User: A methionine in a loop of the target rests against this minibinder's second helix. The target is an odorant-binding protein-like sequence from Manis, and the binder has 64 residues.

Target: MKMQILLLTLVLGLVCANQKPVPQNDMLISIQLNTLQMAASNKGKITDEGPFHAYVRQIEMNMQNGKIFFKFFVKENGECVQKLAEGTKIEDDVYQVTYSGENEFKIVCKNENAMIAEIKNKDVDGVETNLIALFGKESDISEKAVAKFRKITADLGIPKDNIVNIISSDDCPAI

Starting binder: QFTIRINSAESYREARRILIQYYNYLKRQGQANSPTAQAVKPMLDFLYGSGSSSDDDDDDDFSQ

Co-folded model of the target and the binder:
Amino acid sequence: MKMQILLLTLVLGLVCANQKPVPQNDMLISIQLNTLQMAASNKGKITDEGPFHAYVRQIEMNMQNGKIFFKFFVKENGECVQKLAEGTKIEDDVYQVTYSGENEFKIVCKNENAMIAEIKNKDVDGVETNLIALFGKESDISEKAVAKFRKITADLGIPKDNIVNIISSDDCPAI
Amino acid sequence: QFTIRINSAESYREARRILIQYYNYLKRQGQANSPTAQAVKPMLDFLYGSGSSSDDDDDDDFSQ
């Protein structure tokens, strides 16, 4: 009884020294990440001001109801414009997301420093694009993570020339 | 309701360790199917991911 109360307090309120508990309706995992690199079968989607030339800031997951939220910037007429995309879980690690058409967002690799996702986009004109995203912090990313991103990209038949180093042009604000 | 904010490898690893300890505690108390355990389990499953068999904190998903 007393130990159960102490353990519950330690887990829920004091999980991590740099955690910022914010009362909300559900239990959320909020991950602060940046878009490091993107690859796309249609490179036009990820070149300057393309809809997937996106500077991610936060990926937030509600593990109870299966919702996912992306907070990110895209450039429109040279300016950072904040966007929010929402998705719903359709399978473990797979989400349906409405943004620039419809997307299957599949988390294929993750650890404490990085996330790799495969994105299958079908835009409003019915054009299909396969994308790979590498998320992380530039200062923390390992050579293994970059190599894995390159391997997954190559295995999907996406040329290495269709890789864009998104982080190098990221001058958008924090959120 | 609570939000776990992950902004570093340290906060990721600390959340993993504490959530596994809490989930194992709930199991030992016969509460594996409780509403509390059902709220914690999907968070724990995400933080450990599929396919990891190591209790080591290295990047197993990227070792292929």

How do they meet?

Reply: That methionine is target M63. Besides the second helix, the binder uses its first strand to pair with target L28, S30 and Q32, its first helix to meet target E112, and its tail to reach around target C109. All structures and effects of sequence changes here are computed predictions, not measurements. Each variant is compared with the template, the best binder so far.

User: Binder Q31, in a loop, has no lasting target contact. Does Q31M improve predicted binding, or is it a liability?

Reply: Neither; it's predicted to be neutral. The pose moves, but methionine finds no steady partner either, so glutamine stays.

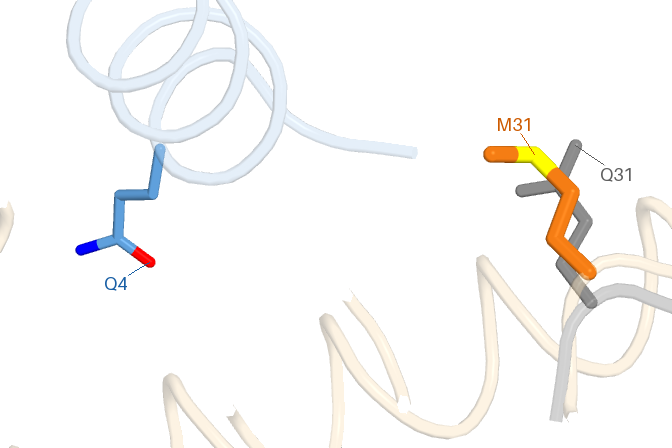
Q31M near target Q4, with the old side chain gray, the new one orange and target residues blue. Only one of the repeated predictions is pictured each time, with dashes for its possible hydrogen bonds; the description keeps to bonds found in a majority of the models.

User: Binder Y12, in the first helix, lies against target N111 and E112. If we make Y12W, do we lose affinity?

Reply: No, predicted affinity rises, and Y12W enters the template. In an adjusted pose, tryptophan keeps both contacts and adds target I31, while binder A39 leaves target M27. The larger ring probably covers more nonpolar surface.

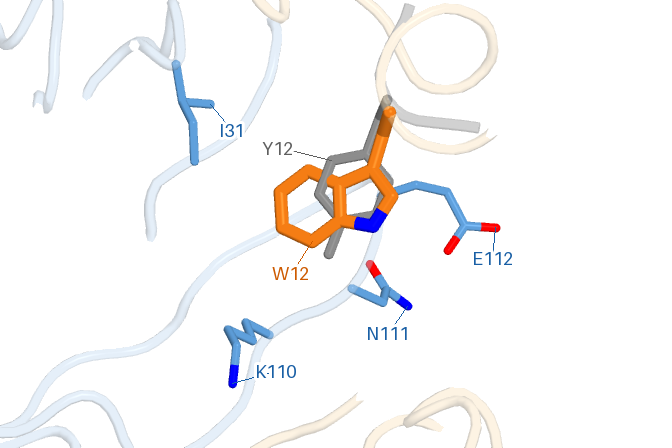
Y12W with target I31, K110, N111 and E112.

User: Binder F46, in the second helix, touches target I31, M61, M63 and K110. Rate F46Y: helps, hurts, or neutral?

Reply: It hurts predicted binding badly, and no reliable pose emerges. The added hydroxyl may be too bulky or too polar for this largely hydrophobic patch.

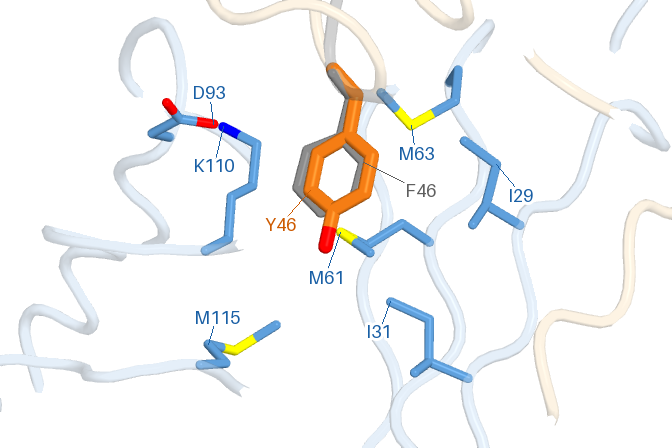
F46Y with target I29, I31, M61, M63 and K110.

User: How does binding shift, if at all, when that same phenylalanine takes the change F46I?

Reply: Predicted binding shifts sharply downward, again without a dependable pose. Isoleucine is nonpolar but shorter and branched. Taken with the tyrosine result, this suggests the patch needs both phenylalanine's shape and its nonpolar tip.

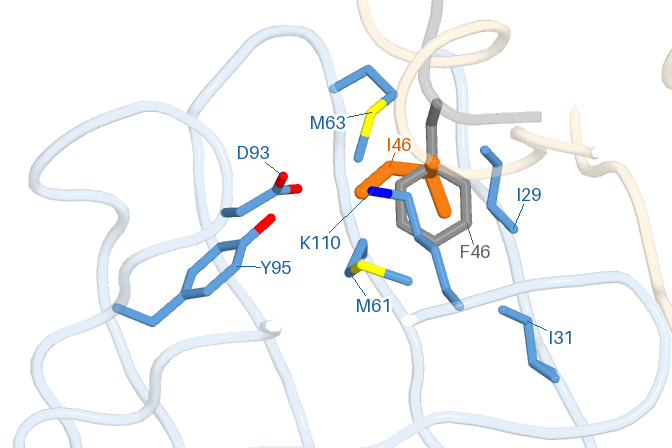
F46I with target I29, I31, M61, M63 and K110.

User: Binder W12 contacts target I31, N111 and E112. Is W12N a downgrade from the template?

Reply: Yes, a large predicted downgrade that leaves the binder's placement uncertain. Tryptophan beats tyrosine, while small, polar asparagine does poorly, so a broad aromatic surface seems to matter here.

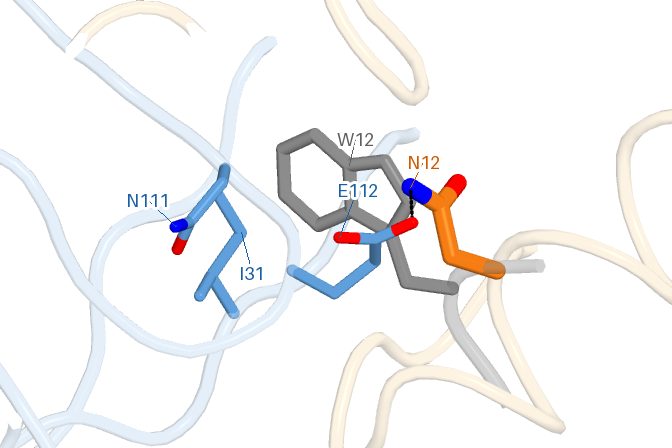
W12N with target I31, N111 and E112.

User: Binder I4, in the strand, makes backbone hydrogen bonds with target L28 and S30. Binder M43, in the second helix, touches target M27, I29 and M63. Does I4N with M43Y improve binding, or is it a liability?

Reply: The pair is a severe predicted liability, with no trustworthy pose. Asparagine might destabilize the strand, or rigid tyrosine might crowd a space that flexible methionine fits. This variant cannot separate the two.

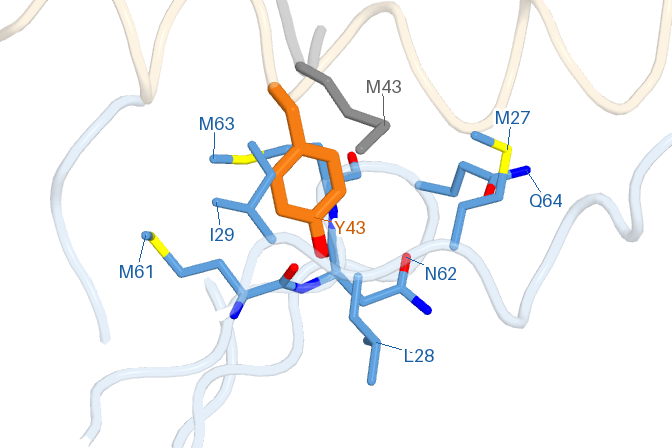
M43Y laid onto the earlier design's pose, with target M27, I29, M61 and M63.

User: Binder P42, in the second helix, rests on target M63. If we make P42K, do we lose affinity?

Reply: No, we gain predicted affinity, and the template takes K42. Lysine still touches target M63, and as the pose adjusts, binder A39, M43 and F46 pick up target M27, L28 and I29, respectively. Removing proline may let the helix settle more closely, with lysine's hydrocarbon stem preserving the contact.

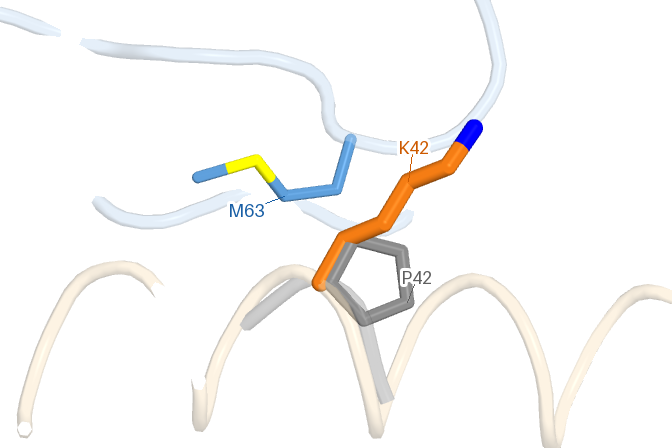
P42K with target M63.

User: Binder Y22, in the first helix, has no steady target partner, and binder Q31 now grazes target P21. Rate Y22R with Q31E: helps, hurts, or neutral?

Reply: Neutral in the prediction, so neither is kept. Neither new side chain holds a target contact, which probably explains why the charges are tolerated.

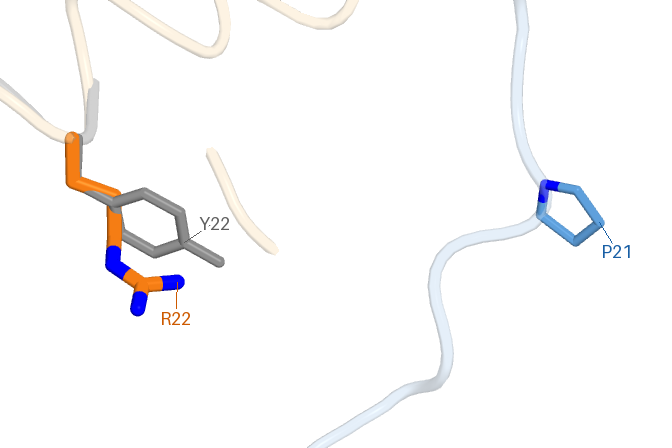
Y22R with target P21.

User: Binder F62, in the tail, lies against target C109, K110, N111, A114, I116, K144, A145 and K148. How does binding shift with F62Y?

Reply: Predicted binding hardly shifts, and F62 stays. Yet the pose moves, tyrosine has no lasting contact, and binder D61 stops packing against target C109. The contacts don't explain this tolerance; perhaps the tail contributes less than it appears to.

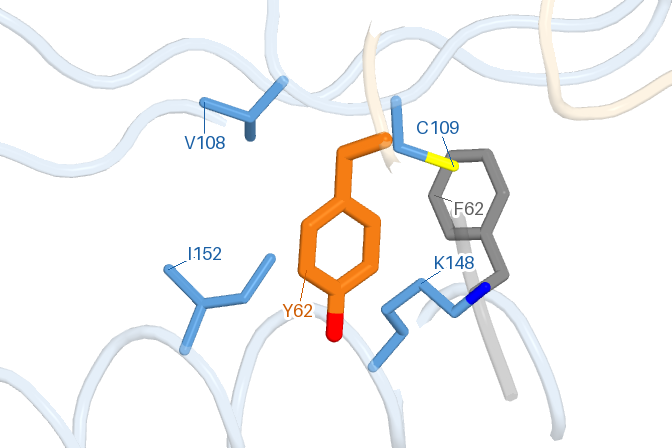
F62Y with target V108, C109, K148 and I152, the old binder laid onto the new pose.

User: Binder L47, in the second helix, only brushes target I29. Should L47S count as a downgrade?

Reply: Yes, a steep one in the prediction, with no reliable placement. So slight a contact hardly accounts for that. Leucine may support the binder's own core and neighboring F46, which small, polar serine would do poorly.

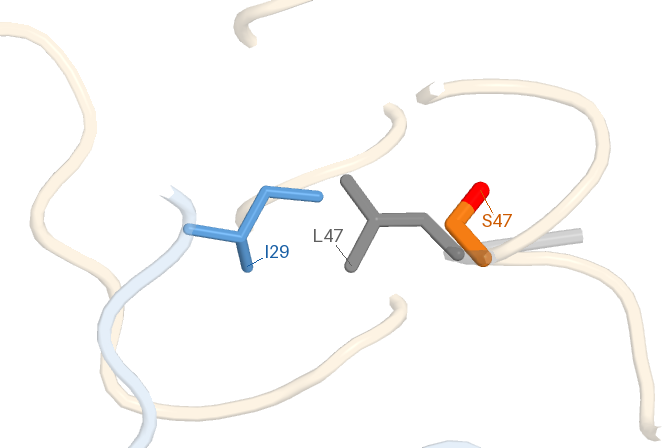
L47S with target I29.

User: Binder R5, in the strand, just reaches target S30. Does R5Y improve binding, or is it a liability?

Reply: Neither; predicted binding is about the same. Tyrosine lies more fully against target S30 in an altered pose, but covering a small polar residue apparently adds little. Arginine stays.

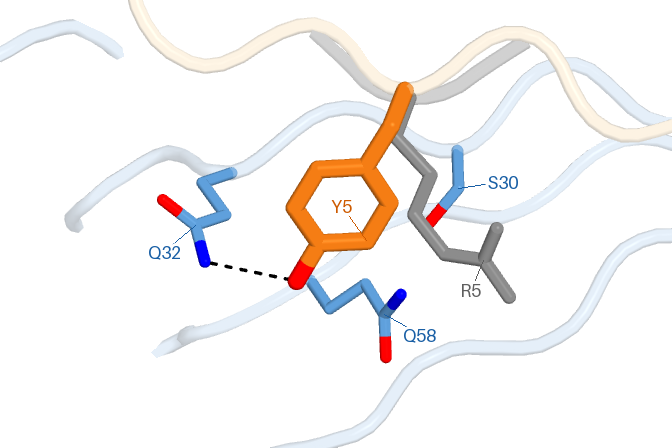
R5Y with target S30, Q32 and Q58.

User: Binder I6 pairs its backbone with target S30 and Q32 and leans on target I31. If we make I6T, do we lose affinity?

Reply: Yes, predicted affinity falls a long way. Threonine retains only the backbone bond to target S30, and binder R13 loses its salt bridge to target E112. Isoleucine's larger nonpolar side chain probably anchors this end of the strand and helps position the following helix.

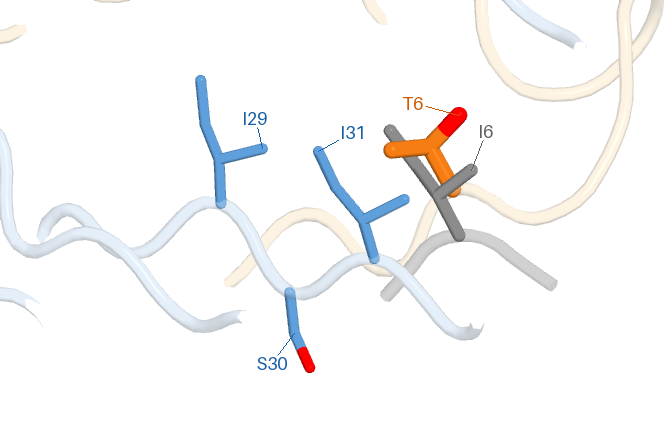
I6T with target I29, S30 and I31.

User: Binder F2, in the strand, pairs with target D26 and L28 and touches target M27. Binder N7, in the next loop, touches target Q32 and has a backbone hydrogen bond to target K137. Rate F2L with N7D: helps, hurts, or neutral?

Reply: The pair helps predicted binding, and both changes join the template. Both positions keep their contacts, and binder R5 gains one with target Q32. Aspartate may complement the positive charge of target K137, or leucine may fit more easily, but neither can be credited alone.

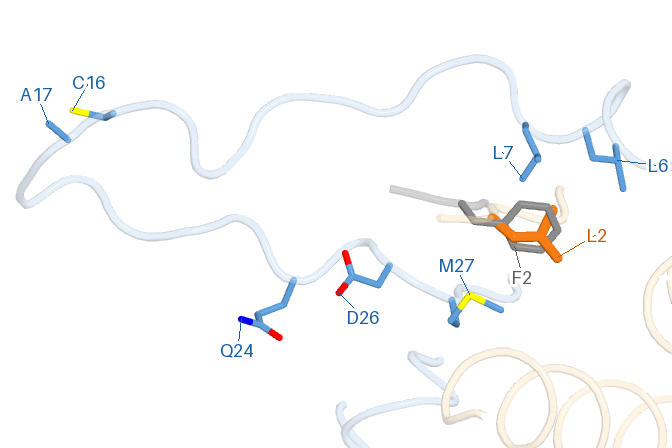
F2L with target L6, L7, Q24, D26 and M27.

User: Binder I6 still meets target S30, I31 and Q32. How does binding shift with I6H?

Reply: It shifts far downward in the prediction, and no convincing pose remains. With threonine and histidine both faring poorly, the position seems to favor a nonpolar side chain of about isoleucine's shape.

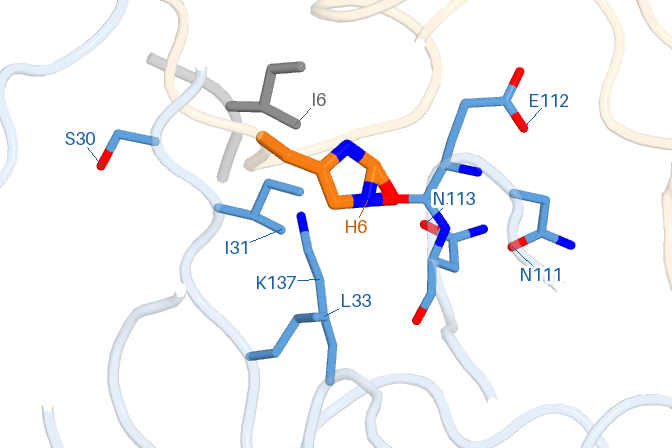
I6H with target S30, I31, L33 and E112.

User: Binder A9, near the start of the first helix, touches target E112. Is A9P a downgrade?

Reply: No, it's predicted to be a lateral move, and alanine stays. Proline keeps target E112 and adds target D140 without clear benefit. A helix's first turn often accommodates proline, which may explain the tolerance.

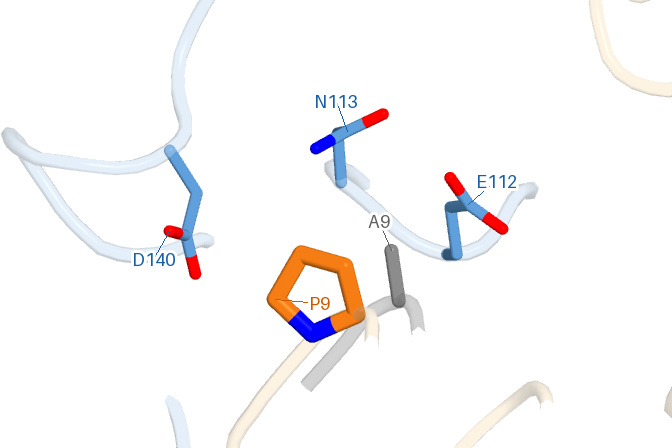
A9P with target E112, N113 and D140.

User: Binder I4 pairs its backbone with target L28 and S30. Does I4L improve binding, or is it a liability?

Reply: It's a major predicted liability. The pose changes, leucine keeps only the bond to target S30, and binder M43 also loses target L28. Isoleucine branches next to the backbone and favors strands, so its shape may sustain the pairing in a way that equally nonpolar leucine cannot.

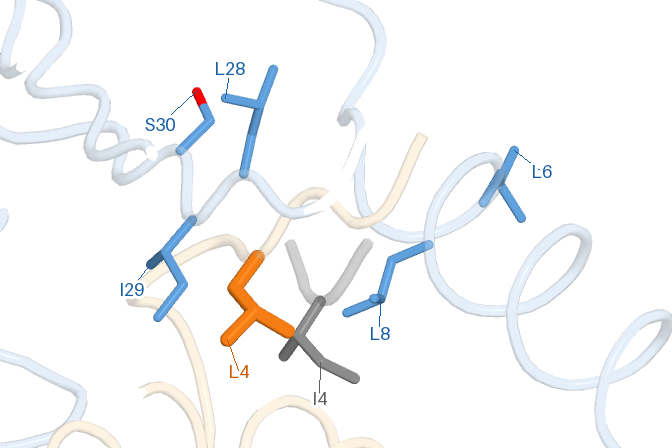
I4L with target L28, I29 and S30.

User: Binder R5 rests on target Q32, and binder S50, in a loop, skims target D93 and K110. If we make R5P with S50D, do we lose affinity?

Reply: Yes, predicted affinity falls. In a shifted pose, proline touches target M3 and aspartate has no steady partner. Binder D7 loses its bond to target K137 and binder F46 leaves target I29, although binder W12 regains a lapsed contact with target I31. Proline may distort the strand, but aspartate could share the blame.

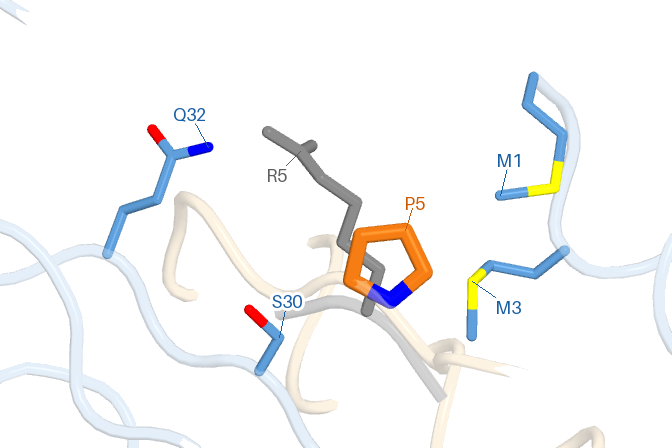
R5P with target M1, M3, S30 and Q32.

User: Take binder S50 alone, with its glancing contacts to target D93 and K110. Rate S50K: helps, hurts, or neutral?

Reply: Neutral, as modelled, so serine stays. Lysine only grazes the same pair, and any attraction to target D93 may be offset by target K110.

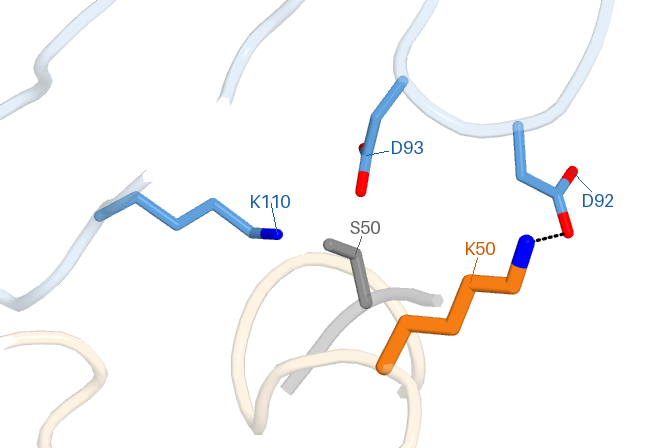
S50K with target D92, D93 and K110.

User: Binder A9 touches target E112, while binder D61, in the tail, touches target C109 and hydrogen-bonds to the backbone of target K110. How does binding shift with A9P plus D61S?

Reply: Predicted binding doesn't appreciably shift, and neither change is kept. Proline again adds target D140, and serine preserves both of aspartate's interactions, suggesting that binder position 61 needs no negative charge.

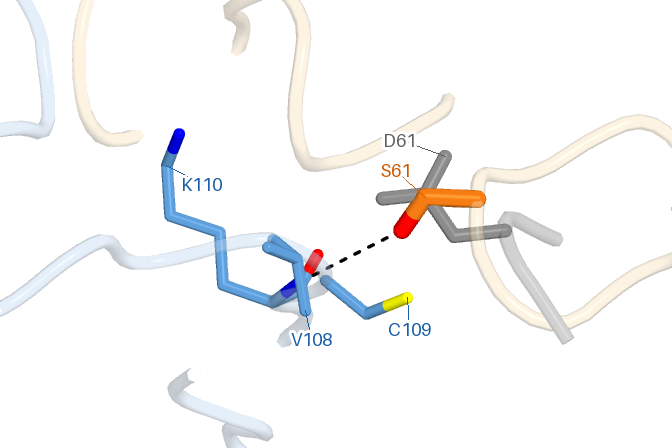
D61S with target V108, C109 and K110.

User: Which design is best overall?

Reply: The template carrying F2L, N7D, Y12W and P42K. Its predicted binding is far better than the starting binder's, and its interface is modelled with confidence.

Final binder: QLTIRIDSAESWREARRILIQYYNYLKRQGQANSPTAQAVKKMLDFLYGSGSSSDDDDDDDFSQ

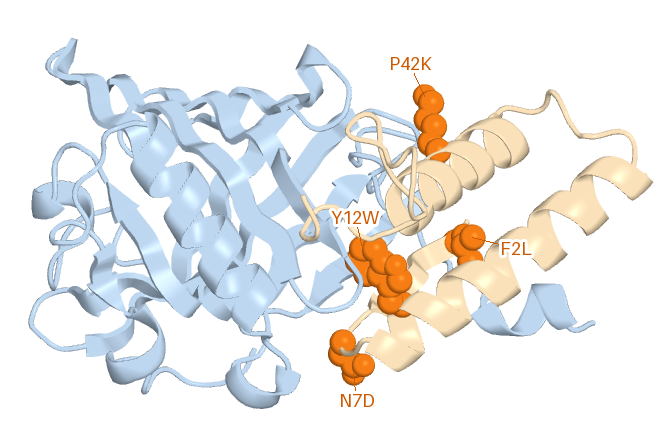
The final complex, with the target pale blue, the binder pale orange and side chains that differ from the start as orange spheres.

User: What does this target want from a binder?

Reply: The predictions favor a binder strand paired along target D26 to Q32, with isoleucine at binder positions 4 and 6. Leucine at 2 and aspartate at 7 are favored as a pair. In the binder's first helix, they favor a large aromatic at 12, tryptophan over tyrosine, against target N111 and E112, with binder R13 forming a salt bridge alongside.

The target's hydrophobic patch of M27, I29, I31, M61 and M63 is best served by binder F46, accompanied by L47 and M43, though M43 is never changed alone. Lysine is preferred to proline at binder position 42.

The predictions argue against polar replacements at binder positions 6 and 47, a small polar residue at 12, and possibly proline within the strand. Even the conservative-looking I4L and F46Y are very costly. The tail, by contrast, tolerates the changes tried despite its extensive contacts, so a position's contacts alone are a poor guide to its predicted importance.